# Redesigning a nanobody against a Sphingomonas DUF3175 protein

The target, a DUF3175 domain-containing protein from Sphingomonas: MAAAHKWSLDVTEHSDALDLEKDVFTRDDPRAIALSLKRSAEHSHRRKGTPFQSAMSMLTFYINRAGEDLPAKQKKVLEKAKEELRAAFGR

The starting nanobody, numbered sequentially like the target: QVQLQESGGGLVQAGGSLRLSCAASGSISSFDAMGWYRQAPGKQRELVAVIVFGAIRYADSVKGRFTISRDNAKNTVYLQMDSLRPEDTAVYYCNAANYSDPGREYWGQGTQVTVSS

Predicted starting complex, target first:
Amino acid sequence: MAAAHKWSLDVTEHSDALDLEKDVFTRDDPRAIALSLKRSAEHSHRRKGTPFQSAMSMLTFYINRAGEDLPAKQKKVLEKAKEELRAAFGR
Amino acid sequence: QVQLQESGGGLVQAGGSLRLSCAASGSISSFDAMGWYRQAPGKQRELVAVIVFGAIRYADSVKGRFTISRDNAKNTVYLQMDSLRPEDTAVYYCNAANYSDPGREYWGQGTQVTVSS
């Protein structure tokens, strides 16, 4: 029971990627996706660059890496999430 | 400086199972995306399964039969392949990338999977 606390619990600490909420990229609502990414970006201790830059780069990277076989509806949701992310950050 | 080494391929009868492993070694301790692609003779390489920031995607042709998983501490990604079909015959390639350098992808040399009927 007590051996669970090794530094390995934060395996993503060597990447500056944000800690994302569960299932963020499969949600149906573009604004919900954007606000989730914004929360992750604003609470990150590992982020390089601005919160907006990190959130937008990770969303774009996901779309590009996972998007070839995404259902057309979800791809549209994720592309609209880019617009919602800009709005959430006042861009 | 980074090497991806696949293992677990081979010959299996239709309906059988295989488990592929891909271990990353070298100067990069973590990847934002790791996954599996495959290429059958005469066809283009296609996505099989990928984990991007912990989110999992499968090609439609393998959903319900294949399971991707990852051990971040070992920098290793796995592909459990169940209910294999002859059309799953291909060379399977491991792929990895980070969002901060998206133009730089890393590829393994591939492992052959052959499914006989």

All structures and binding changes described here were computed, not measured.

## R57S

The binder's R57, in CDR2, lay against target A66 and L70 and hydrogen-bonded to the backbone of D69. Its replacement, R57S, probably made a much worse binder. The variant could not be placed reliably on the target. Serine presumably lacked the reach to pack and donate a hydrogen bond as arginine had.

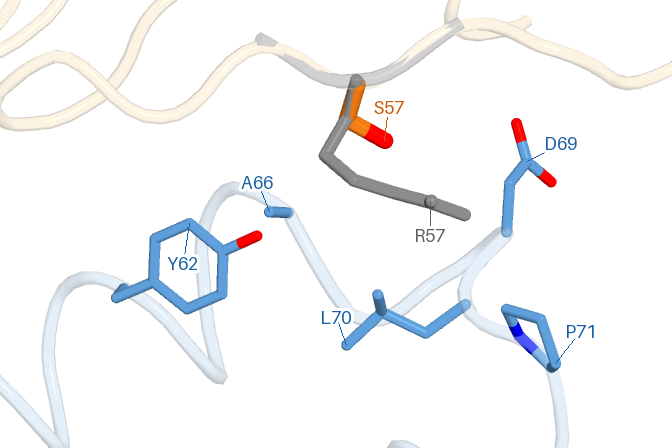
R57S overlaid on the earlier pose near target A66, D69 and L70, with the old side chain gray, the new one orange and target residues blue. Throughout, dashed lines are the polar contacts of just the one model drawn; only those that persist from model to model count as bonds in the text.

## D32V

In CDR1, the binder's D32 hydrogen-bonded to target S15 and rested against F61. With D32V, predicted binding weakened. Valine still touched F61, but the S15 bond disappeared and the binder shifted, losing other contacts, including the bond from its S29 to target H14. Aspartate's particular shape and polarity seemed to suit this spot.

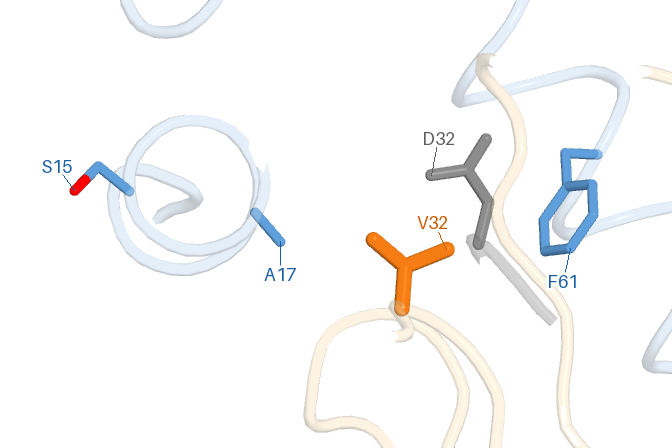
D32V with target S15, A17 and F61.

## A59K

The binder's A59, in CDR2, only grazed target D69. When introduced, A59K was predicted to improve binding, and this variant became the running best. Lysine also made only marginal contact with D69. A loose attraction between opposite charges was conceivable, but the contacts did not explain the gain.

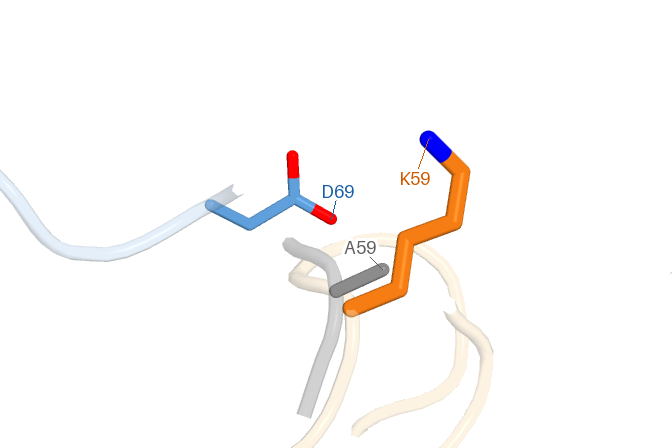
A59K with target D69.

## Y99R

The binder's Y99, in CDR3, hydrogen-bonded to target D16 and packed against D16, A17, S57, M58 and F61. With Y99R, the modelled hold on the target loosened. Arginine kept the helix contacts at S57, M58 and F61 and hydrogen-bonded to S57, but lost D16 and A17. A flexible, charged chain probably filled this site less well than a ring bearing a hydroxyl.

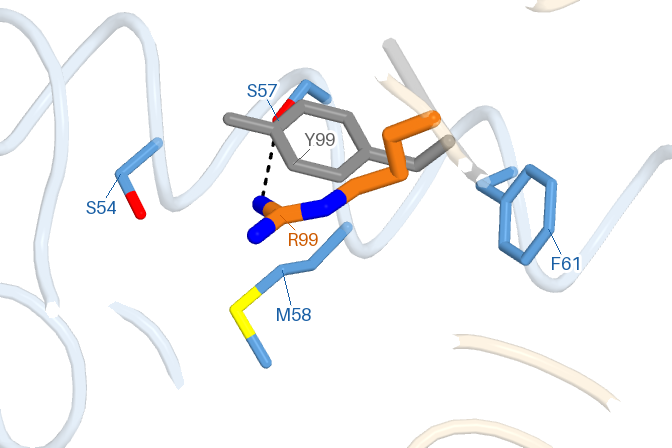
Y99R, with the old binder overlaid on the new pose, near target S54, S57, M58 and F61.

## Y99F

The next replacement, Y99F, kept the ring that lay along the target helix but removed the hydroxyl from the residue bonded to D16. It probably gave a much worse binder. No dependable complex emerged. Since arginine had cost less, hydrogen bonding at the side chain's tip may have mattered more than the ring alone.

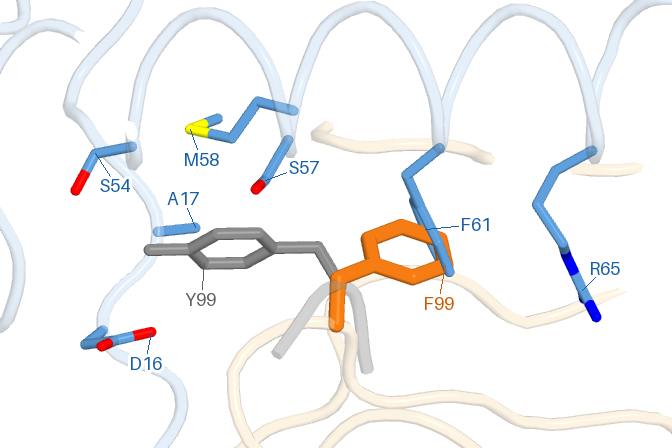
Y99F overlaid on the earlier pose near target D16, S57, M58 and F61.

## V52P

The binder's V52, in CDR2, sat against F61, Y62 and R65 on the target helix. With V52P, computed binding weakened sharply, and the binder's position became uncertain. Proline restricts the backbone and lacks an amide hydrogen, so it may have distorted CDR2 as well as removing a branched side chain that fitted the helix.

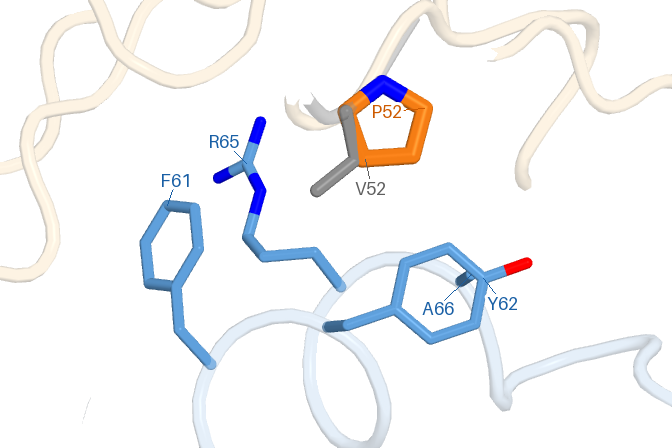
V52P overlaid on the earlier pose near target F61, Y62 and R65.

## G26P

The binder's G26, in CDR1, had no consistent contact with the target. Introducing G26P had essentially no effect on predicted binding, and it was not kept. Proline also stayed clear of the target. Binder Y99 gained a hydrogen bond to target S54, while binder S27 and S29 lost their bonds to the backbone of target E13. Either these changes balanced or neither mattered much.

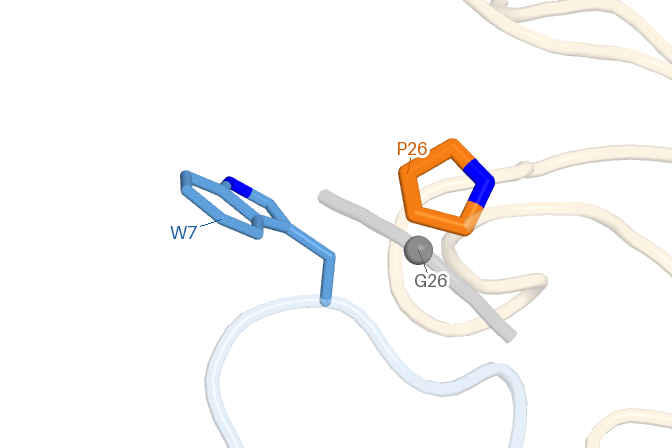
G26P with target W7.

## R57G

R57G removed the whole binder side chain that reached target A66, D69 and L70. With it, the predicted grip on the target loosened greatly. Glycine made no lasting contact, the binder moved, and the CDR1 bonds to target E13 were lost. Together with the serine result, this suggested that arginine anchored the binder where the target helix ran into a loop.

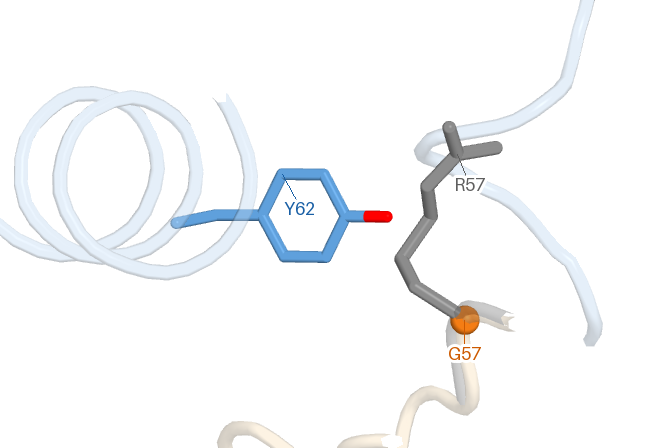
R57G, with the old binder overlaid on the new pose, near target Y62.

## A97Y

The binder's A97, in CDR3, rested its methyl group on target F61. A97Y was probably a far worse binder, and its placement on the target was left unresolved. The likely reason was crowding, since a tyrosine ring needs much more room than the alanine that had already reached F61.

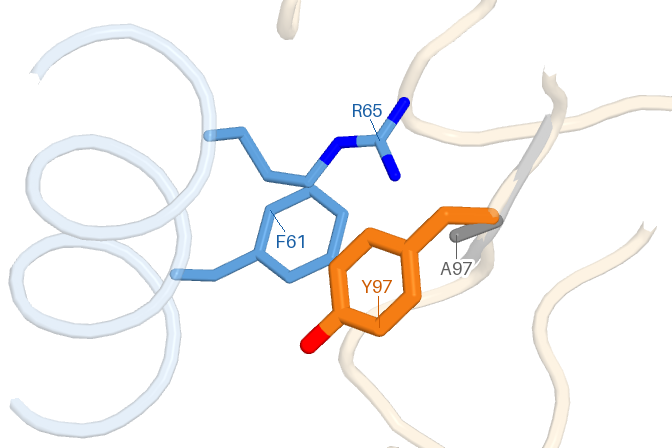
A97Y overlaid on the earlier pose near target F61 and R65.

## D32E

D32E added one methylene to the binder's acidic side chain that met target S15 and F61. With this replacement, predicted binding declined. Glutamate kept both contacts, but the binder shifted. Its R57 gained a backbone bond to target A66 and its A97 met R65, while the bonds to target E13 disappeared. Charge alone was apparently insufficient, and aspartate's shorter reach may have fitted better.

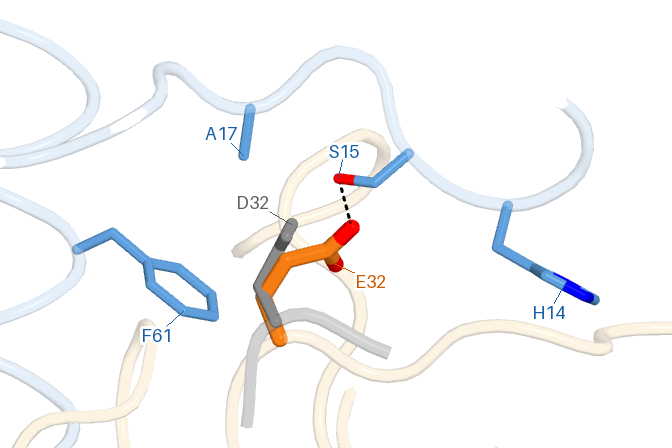
D32E with target H14, S15, A17 and F61.

## A97M

A97M put a long, flexible side chain where the binder's alanine touched target F61. The replacement was predicted to impair binding. Methionine reached both F61 and R65, and binder Y37 gained a hydrogen bond to R65, but the pose moved and the bonds to target E13 went. Space again seemed limiting, with methionine perhaps bending aside more easily than tyrosine.

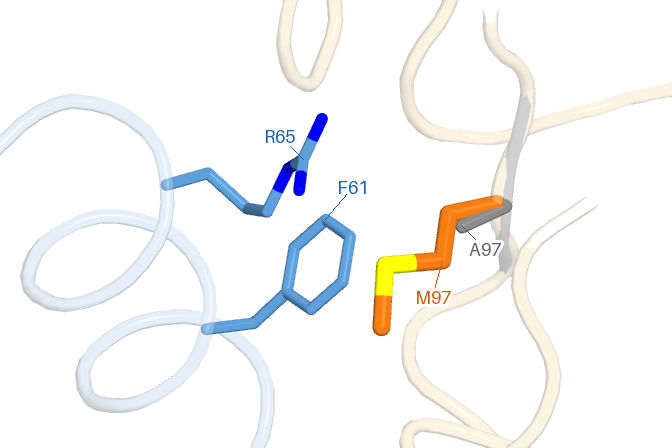
A97M, with the old binder overlaid on the new pose, near target F61 and R65.

## S100E

The binder's S100, in CDR3, only brushed target D16. With S100E, the modelled hold tightened, and the variant, which also carried A59K, became the running best. Glutamate packed against target R46 and formed a salt bridge with it. The binder settled into a new position, where its D32 also paired with R46, its F53 reached L18 and its R57 bonded to the backbone of A66. Pairing two acids with the target's arginine probably outweighed the accompanying loss of the E13 bonds.

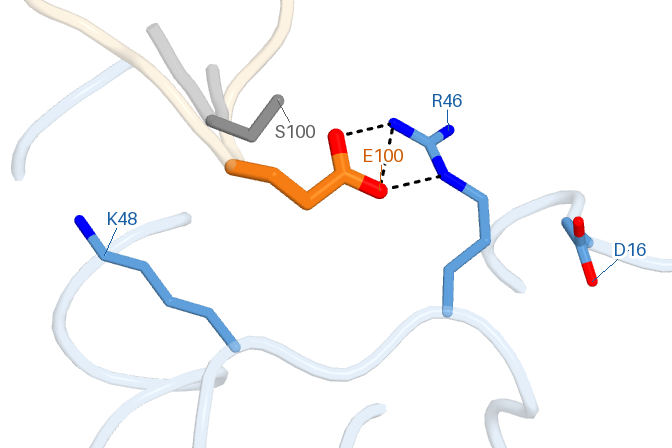
S100E with target D16, R46 and K48.

## F53V

The binder's F53, in CDR2, nestled among target L18, L20, F25, M58 and F61. Replacing it to give F53V probably made a much poorer binder, with no trustworthy bound arrangement. Valine is hydrophobic too, but it was likely too small to span this broad nonpolar patch.

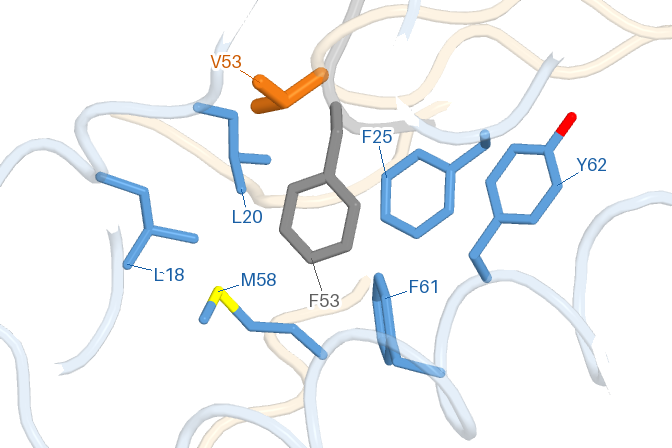
F53V overlaid on the earlier pose near target L18, L20, F25, M58 and F61.

## R57Y

By now the binder's R57 hydrogen-bonded to the backbones of both target A66 and D69, and packed against A66 and L70. With R57Y, expected binding fell steeply, and the complex could not be modelled with confidence. Bulk was apparently no substitute for arginine, whose long, flexible chain ends in several hydrogen-bond donors well suited to backbone carbonyls.

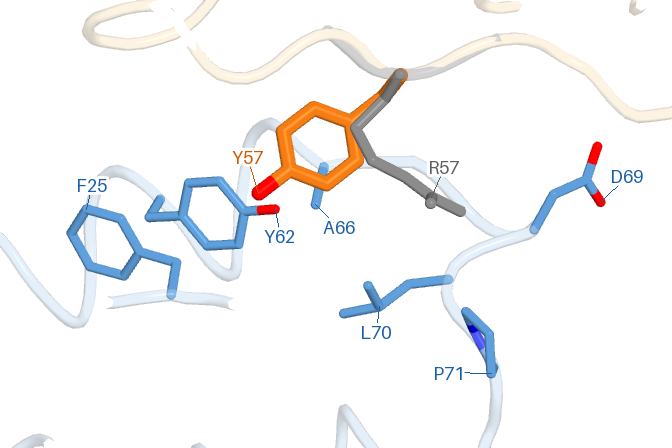
R57Y overlaid on the earlier pose near target Y62, A66, D69 and L70.

## V52I

V52I added one carbon to the binder's side chain that lay against target F61, Y62 and R65. When introduced, it improved predicted binding and joined A59K and S100E in the running best. Isoleucine touched the same residues, perhaps filling the space more snugly while keeping valine's branched shape. Elsewhere, binder Y99 traded a hydrogen bond to the backbone of target R46 for one to S54, and binder E105 stopped packing against R65.

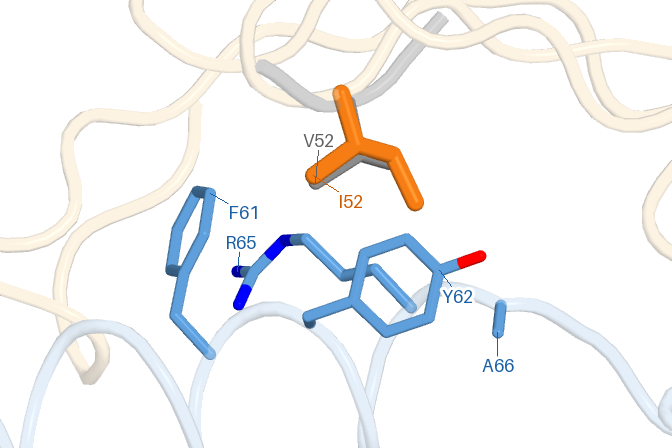
V52I with target F61, Y62, R65 and A66.

## S29G

The binder's S29, in CDR1, no longer had a regular partner on the target. With S29G, the computed hold was about the same, and the replacement was not kept. Glycine made no stable contact either, suggesting that this position contributed little in the current pose.

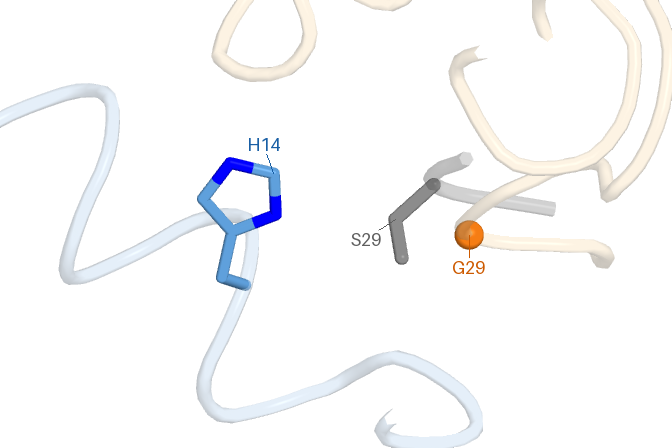
S29G with target H14.

## K59A

K59A restored the binder's original alanine where lysine just skimmed target D69. This was probably a neutral change, and the running best kept its lysine. Alanine grazed D69 in much the same way. The earlier benefit of lysine was therefore not evident once S100E and V52I were present.

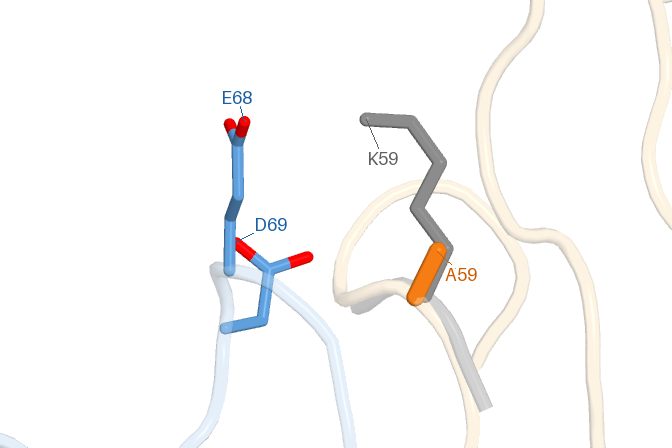
K59A with target E68 and D69.

## The final design

The overall best carried V52I, A59K and S100E. It was predicted to bind far better than the starting nanobody, with a confidently modelled interface.

Its sequence: QVQLQESGGGLVQAGGSLRLSCAASGSISSFDAMGWYRQAPGKQRELVAVIIFGAIRYKDSVKGRFTISRDNAKNTVYLQMDSLRPEDTAVYYCNAANYEDPGREYWGQGTQVTVSS

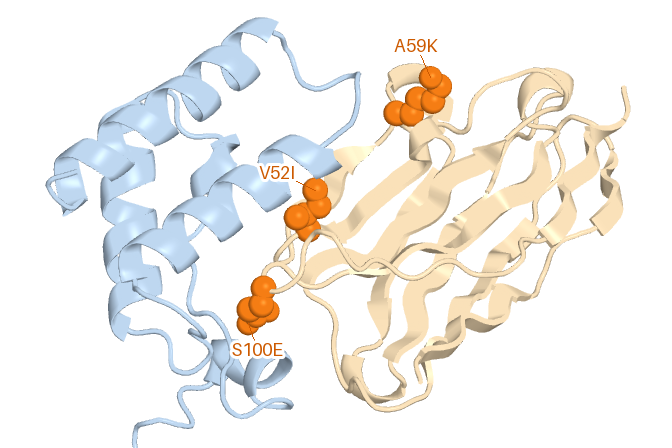
The final complex, with the target pale blue, the binder pale orange and side chains that differ from the start as orange spheres.

## What this target wants from a binder

The predictions favored a close hydrophobic fit around target F61, which binder D32, A33, I52, F53, A97 and Y99 all touched. Binder position 52 did best with isoleucine against the helix, position 53 with a large aromatic ring in the neighboring nonpolar patch, and position 97 with a small alanine. Position 99 favored tyrosine, which combined broad packing with a hydrogen bond, in the final design to target S54.

Around this core, the predictions favored specific polar partners. Binder R57 bonded to the backbone of target A66 and D69, and binder D32 and E100 both formed salt bridges with target R46. Binder E105 paired with target R65, although position 105 was never varied.

The changes to avoid, on these predictions, were replacing the binder's R57, shrinking F53, enlarging A97, putting proline at 52, removing the hydroxyl of Y99 or swapping that residue for arginine, and exchanging D32 for valine or even glutamate. Binder positions 26 and 29, and position 59 in the final design, tolerated the replacements tried.